# Designing a nanobody against a bacterial DUF2283 protein

The target is a bacterial DUF2283 domain-containing protein, possibly just one domain of it. The site consists mostly of strands and loops, with a little helix.

Target sequence: MKVKYFAETDTLLIEFRDAPVAETRDLDENTVLDLDAQGNICSITVEHASTRTGSPEFSYEQIAA

Starting nanobody (VHH): QWQLVESGGGLVQAGGSLRLSCTASGRSSDILFVGWYRQTAGNEREWVAYILGRGSTLYADSVKGRFTISRDNAKNTVYLQMNSLKPEDTAVYYCAALVLYQSSSGKIQVYYSWGQGTPVTVSS

This is the structural model for those sequences.
């Protein structure tokens, strides 16, 4: 799992696998889910990511689980 | 540290029902999604159902119309109601969650965590 943050667009990208995306679905108004042909999660994109915490400053940290 | 705890698995006759629970414990969090997966011996873990941040649900074709995923935010619990169970539904069922939360230093932390698994056996 890789996590990327794009400050210019306030976008957080969470990548689970590098596979062809077959379907895209909205999780909510700011969150998109990309699925492969078998329904496995490829990635999740979070827009306006800094506003989800209520903080004017945003940084991210990937924690192994 | 936050944790997922699964419960509700067991032995049931074909055509019967079970309700699985996945309870999150730990700090306040912003849950992006919760998913149920299942695994039989010698096979890859397959997805069963997702419940998304706003409550939308997705189901694998093999369980549509029989399984229902739901959420109780007051209890931090996601349920999988499994009806009309078949022997092929026999598996170890796992829940997984993707969550965001703010650390004490103000950083956003991303967790993707799995439960321990709860075995379900459907006898013919």
């Amino acid at each position: 799992m890789k996590v990327k943050y794009f400050a210019e667009t306030d976008t957080l990208l969470i990548e689970f696998r590098d596979a062809p995306v077959a379907e895209t679905r909205d999780l909510d108004e700011n969150t998109v889910l990309d699925l492969d042909a078998q329904g496995n999660i490829c990635s999740i994109t979070v827009e306006h990511a800094s506003t989800r915490t209520g903080s004017p400053e945003f940084s991210y940290e990937q924690i192994a689980a | 540290q936050w944790q997922l705890v699964e419960s509700g698995g067991g032995l049931v006759q074909a055509g019967g029902s079970l309700r699985l629970s996945c309870t999150a414990s730990g700090r306040s969090s912003d849950i992006l999604f919760v998913g149920w997966y299942r695994q039989t011996a010698g096979n890859e873990r397959e997805w069963v159902a997702y419940i998304l941040g706003r409550g939308s649900t997705l189901y694998a074709d093999s369980v549509k119309g029989r399984f229902t995923i739901s959420r109780d935010n007051a209890k931090n619990t996601v349920y999988l109601q499994m009806n009309s169970l078949k022997p092929e539904d026999t598996a170890v069922y796992y829940c997984a969650a993707l969550v965001l939360y703010q650390s004490s230093s103000g950083k956003i932390q991303v967790y993707y965590s799995w439960g321990q698994g709860t075995p379900v056996t459907v006898s013919s």

Every structure and outcome here is computed, and none comes from an experiment. Residues are numbered sequentially along each chain, not by an antibody scheme. The starting design has no reliable modelled position on the target.

## 1. G53→Y

Is G53→Y in CDR2 likely to be harmful to binding?

Prediction: Yes, likely harmful. Neither the glycine nor the tyrosine version docks convincingly, so contacts cannot explain the decline. The starting design stays.

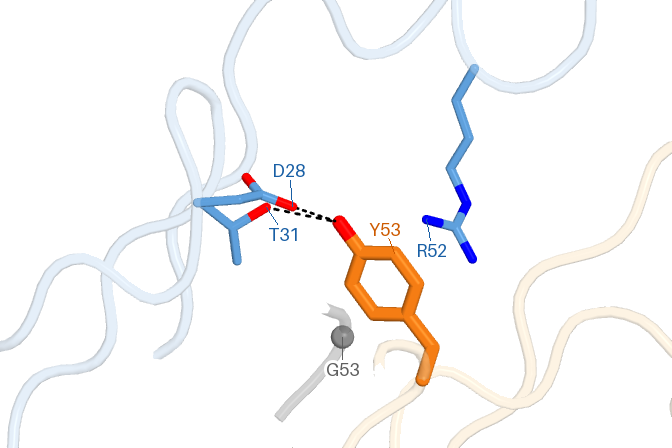
G53→Y with target D28, T31 and R52; close-ups show the old side chain in gray, the new one in orange and target residues in blue. Each close-up shows one of several predicted models, with close polar atoms joined by dashes; a bond that most other predictions lack is treated as absent in the text.

## 2. L52→F

Judge the L52→F variant in CDR2: does binding to the target drop?

Prediction: No, predicted binding climbs sharply. The nanobody now takes a definite position, with F52 against target strand residues L27 and L33. A broad aromatic ring plausibly covers this hydrophobic patch better than leucine can. This becomes the best design so far.

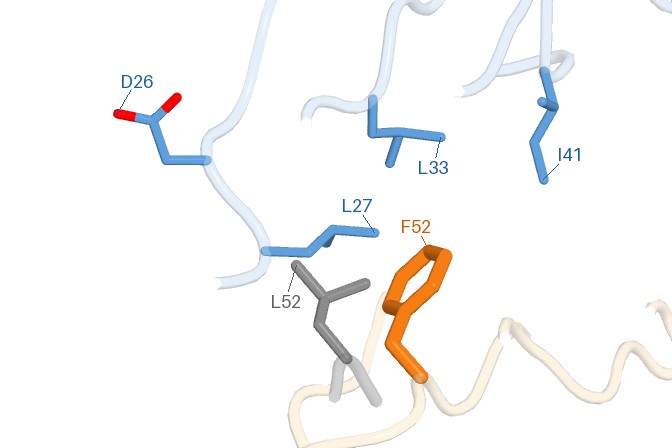
L52→F with target D26, L27, L33 and I41.

## 3. S28→D

Does S28→D in CDR1 leave the binder's affinity intact?

Prediction: Yes, predicted affinity is about the same. Binder S28 makes a backbone hydrogen bond with target Y60, whereas D28 has no lasting contact and the binder shifts. That bond appears dispensable, but without a gain the substitution is not kept.

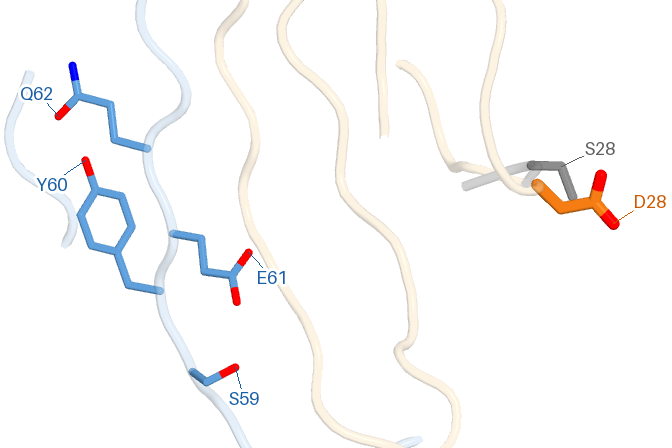
S28→D with target S59, Y60, E61 and Q62.

## 4. Y111→E

What is the verdict on Y111→E in CDR3?

Prediction: Neutral. The tyrosine rests against target A64, near the chain's end, while glutamate finds no steady partner. This contact seems to contribute little, and Y111 stays.

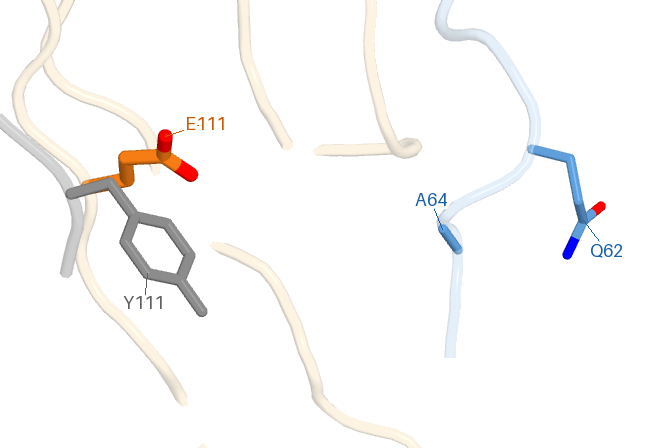
Y111→E with target Q62 and A64.

## 5. Q102→R and I108→S

In which direction do Q102→R and I108→S, both in CDR3, push binding?

Prediction: Upward. Beforehand, binder Q102 hydrogen-bonds to the backbone of target S50 and touches target T53, while binder I108 lies against target A49 and S50. Afterward the binder shifts, and R102 bonds to the backbone of target G54. Binder S108 nestles against target T53 and F58, hydrogen-bonds to T53 and the S55 backbone, and pairs its backbone with those of E57 and S59.

Binder V110 also gains backbone bonds with target S59 and E61, suggesting that CDR3 now lies along the target's strand as in a β-sheet. Neither substitution is tested alone, so the credit belongs to the pair. Both are carried forward.

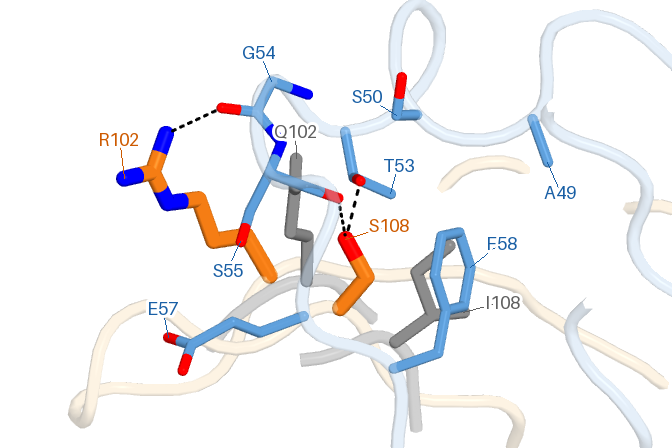
Q102→R and I108→S with target A49, S50, T53, G54, S55, E57 and F58.

## 6. V110→T

Is V110→T in CDR3 likely to be harmful to binding?

Prediction: Yes, likely very harmful. The valine sits among target V3, L12, I14 and Y60. Threonine keeps the backbone pairing and the Y60 contact but loses the aliphatic partners, and a new bond from binder R102 to the target T53 backbone does not compensate. The side chains are similar in size, so the probable cost is a hydroxyl in a hydrophobic pocket. V110 stays.

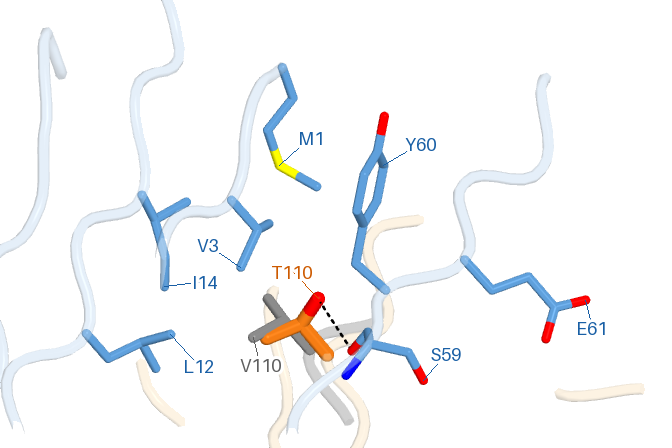
V110→T with target V3, L12, I14, S59, Y60 and E61.

## 7. F33→L and L100→S

Judge the variant with F33→L in CDR1 and L100→S in CDR3: does binding drop?

Prediction: Yes, it is expected to drop steeply. Binder F33 contacts target F16, I41 and I44, and binder L100 contacts target L12 and R52. The variant has no dependable pose and is discarded. Lost hydrophobic packing is a likely cause, though either substitution or both could be responsible.

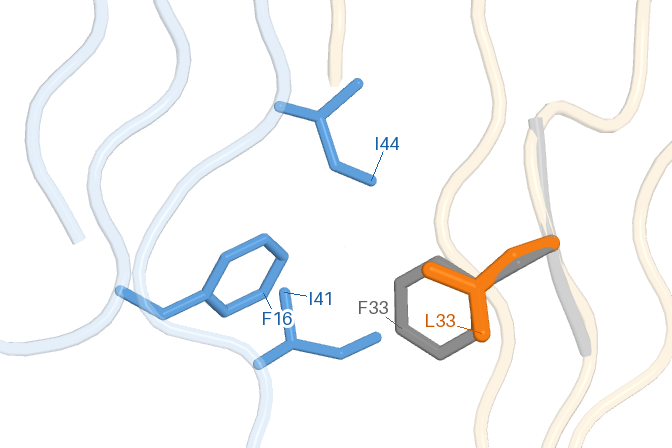
F33→L, laid onto the earlier design's pose, with target F16, I41 and I44.

## 8. S108→Y

Does S108→Y in CDR3 leave the binder's affinity intact?

Prediction: No, predicted affinity drops. Tyrosine keeps the backbone pairing, touches target S50, P56 and F58, and trades serine's hydrogen bonds with target T53 and S55 for bonds with T51. Elsewhere, binder D30 loses its salt bridge to target R52, and binder R102 and G106 lose their bonds to target G54 and S55. The bulky ring probably unsettles its surroundings, and S108 is retained.

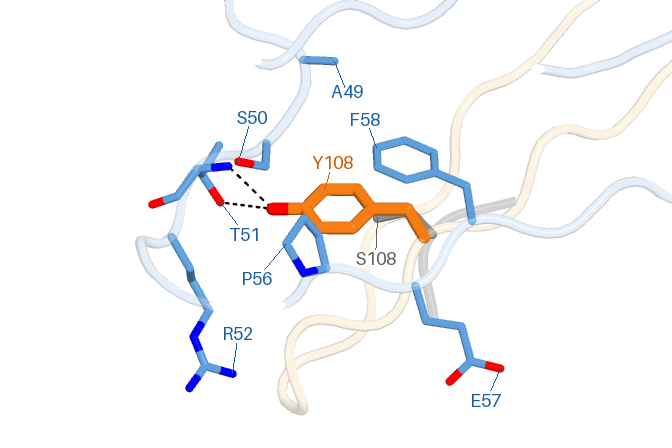
S108→Y with target S50, T51, R52, P56, E57 and F58.

## 9. V110→Y

What is the verdict on V110→Y in CDR3?

Prediction: Strongly detrimental. The binder can no longer be placed with confidence. Tyrosine is probably too large for the space valine fills among target V3, L12, I14 and Y60. The best design so far is unchanged.

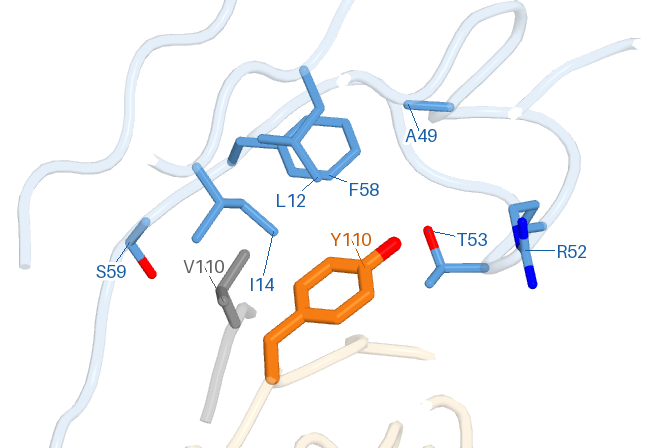
V110→Y, laid onto the earlier design's pose, with target L12, I14, R52, T53 and F58.

## 10. F52→M

In which direction does F52→M in CDR2 push binding?

Prediction: Steeply downward. Methionine still touches target L27 and L33, but binder Y50 loses its hydrogen bond to the target I41 backbone. With leucine also faring poorly here, the position seems to need a rigid, flat ring as well as hydrophobicity. F52 stays.

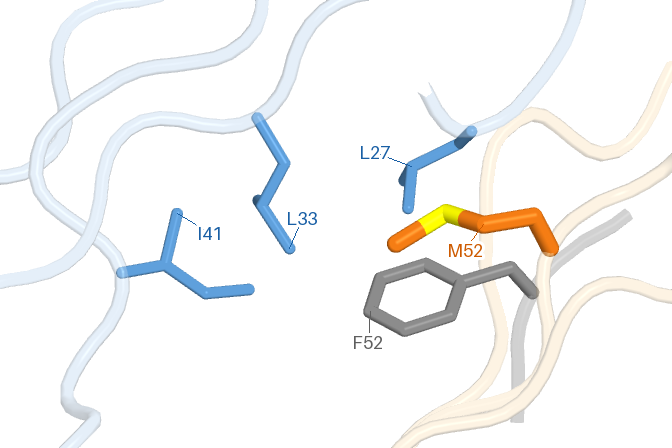
F52→M with target L27, L33 and I41.

## 11. S108→Q

Is S108→Q in CDR3 likely to be harmful to binding?

Prediction: Yes, likely harmful. Glutamine lies against target T53, S55 and F58 and still pairs with S59, but lacks serine's hydrogen bonds to T53, S55 and E57. Binder R102 also loses its bond to target G54, although binder D30 gains packing against target R52. As with tyrosine, a larger side chain seems to fit this loop less well, so serine remains.

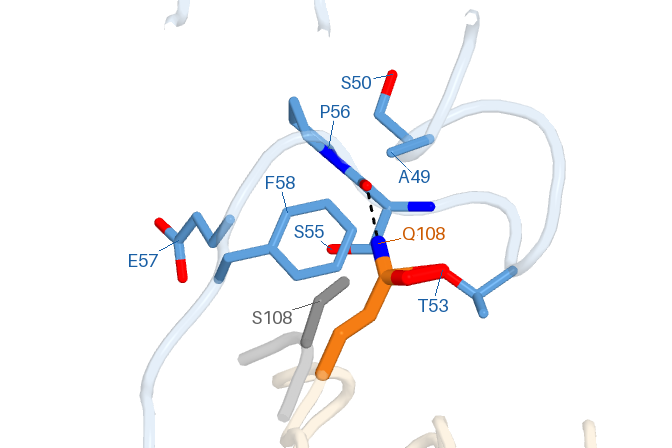
S108→Q with target T53, S55, P56, E57 and F58.

## 12. Y101→T and G106→S

Judge the variant with Y101→T and G106→S, both in CDR3: does binding drop?

Prediction: Yes, modelled binding drops. Binder Y101 hydrogen-bonds to target E61, whereas threonine only grazes target T53. The backbone of binder G106 bonds to target S55, which serine merely brushes. Either lost bond could matter, and neither substitution is kept.

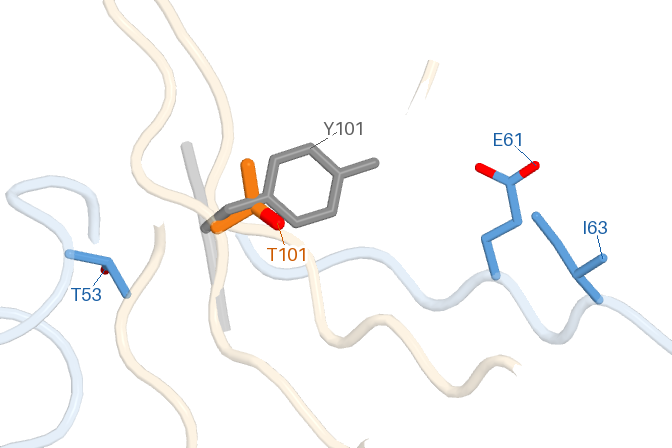
Y101→T with target T53, E61 and I63.

## 13. V110→F

Does V110→F in CDR3 leave the binder's affinity intact?

Prediction: No, computed affinity falls sharply. Valine's packing and backbone pairing give way to an uncertain pose. Phenylalanine lacks tyrosine's hydroxyl yet also fares badly, which points to bulk as their shared problem. V110 is retained.

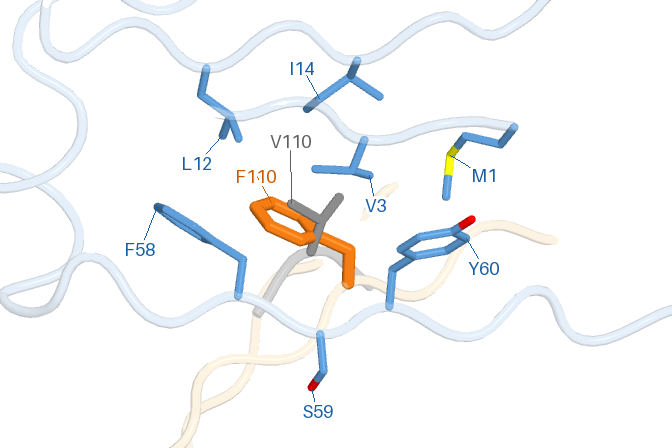
V110→F with target M1, V3, L12, I14, F58 and Y60.

## 14. Q109→V

What is the verdict on Q109→V in CDR3?

Prediction: Beneficial. Glutamine hydrogen-bonds to target S59, while valine makes only glancing contact with target S59 and E61, so contacts do not explain the gain. One possibility is that β-branched valine favors the extended shape in which its neighbors pair with the target's strand. V109 joins the best design so far.

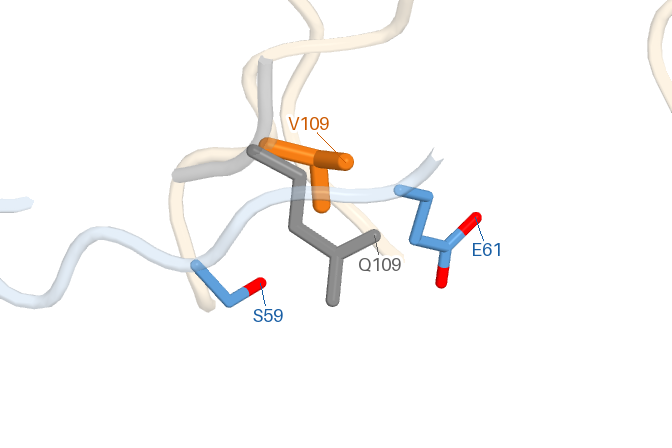
Q109→V with target S59 and E61.

## 15. Y50→V and L100→H

In which direction do Y50→V in CDR2 and L100→H in CDR3 push binding?

Prediction: Far downward. Binder Y50 rests on target I41 and hydrogen-bonds to the G39 and I41 backbones, while binder L100 meets target L12 and R52. The variant finds no convincing position and is set aside. Valine lacks tyrosine's reach and hydroxyl, and histidine is more polar than leucine, but their effects cannot be separated.

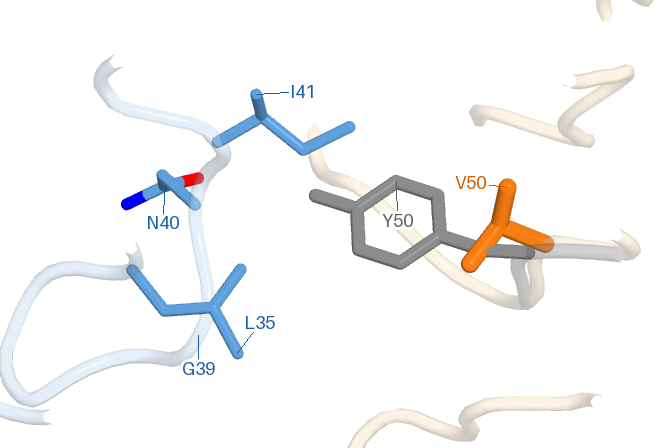
Y50→V, laid onto the earlier design's pose, with target L35, G39, N40 and I41.

## 16. V110→R

Is V110→R in CDR3 likely to be harmful to binding?

Prediction: Yes, likely severely harmful. No reliable pose remains. Arginine would bring both length and charge into valine's hydrophobic pocket at target V3, L12 and I14, which fits the earlier signs that size and polarity are each costly. Valine stays.

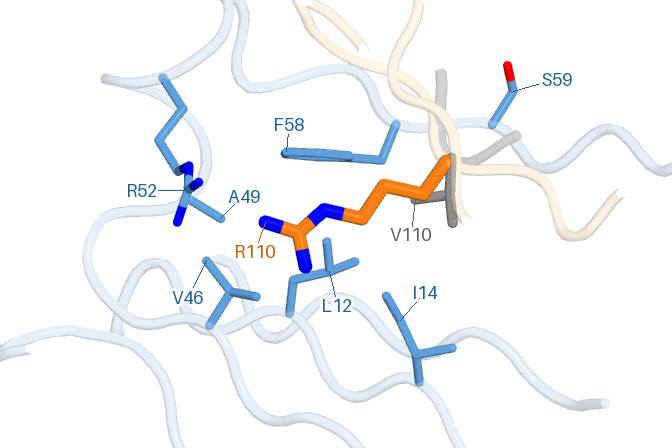
V110→R, laid onto the earlier design's pose, with target L12, I14, V46, R52 and F58.

## 17. Y50→N

Judge the Y50→N variant in CDR2: does binding drop?

Prediction: Yes, predicted binding drops greatly, and the binder has no settled position. Asparagine can form hydrogen bonds, but it is probably too short to reach the backbone of target G39 and I41, and it has no ring to lay against I41. Y50 is kept.

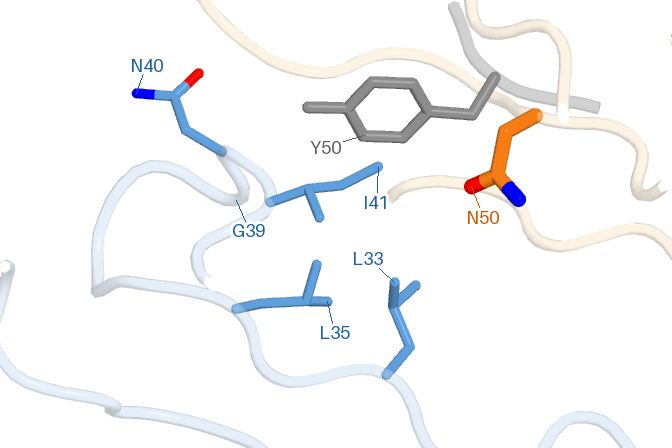
Y50→N with target L33, L35, G39, N40 and I41.

## What this target wants from a binder

The best design overall is variant 14, which carries L52→F, Q102→R, I108→S and Q109→V. It has a confidently modelled interface and is predicted to bind far better than the start.

Final sequence: QWQLVESGGGLVQAGGSLRLSCTASGRSSDILFVGWYRQTAGNEREWVAYIFGRGSTLYADSVKGRFTISRDNAKNTVYLQMNSLKPEDTAVYYCAALVLYRSSSGKSVVYYSWGQGTPVTVSS

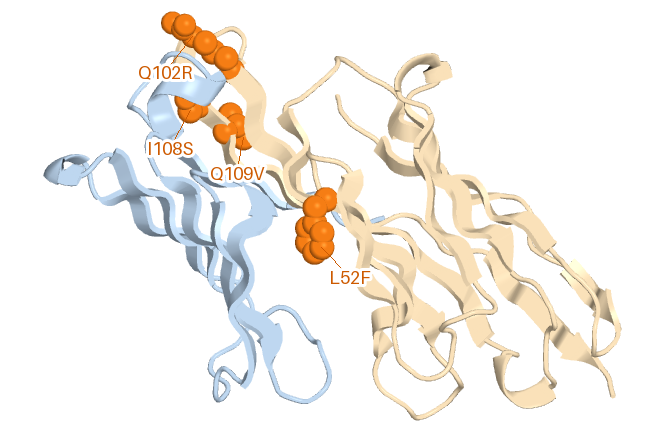
The final complex, with the target in pale blue, the binder in pale orange and side chains that differ from the start as orange spheres.

The predictions favor a CDR3 that pairs backbone to backbone with target E57 to I63, through binder S108, V110 and Y112. They prefer a small hydrogen-bonding side chain at 108, valine over glutamine at 109, and a compact nonpolar one at 110. In CDR2 they favor aromatics: F52 against target L27 and L33, and Y50 reaching the target's G39 to I41 loop.

Binder F33 and L100 add hydrophobic packing, and R102 and G106 add hydrogen bonds, though each is changed only alongside another substitution. Salt bridges from binder D30 and R54 to target R52 and D28, respectively, appear in the model but are not directly tested.

The predictions argue against polarity, charge or rings at binder position 110, larger side chains at 108, and giving up the aromatic rings at 50 and 52.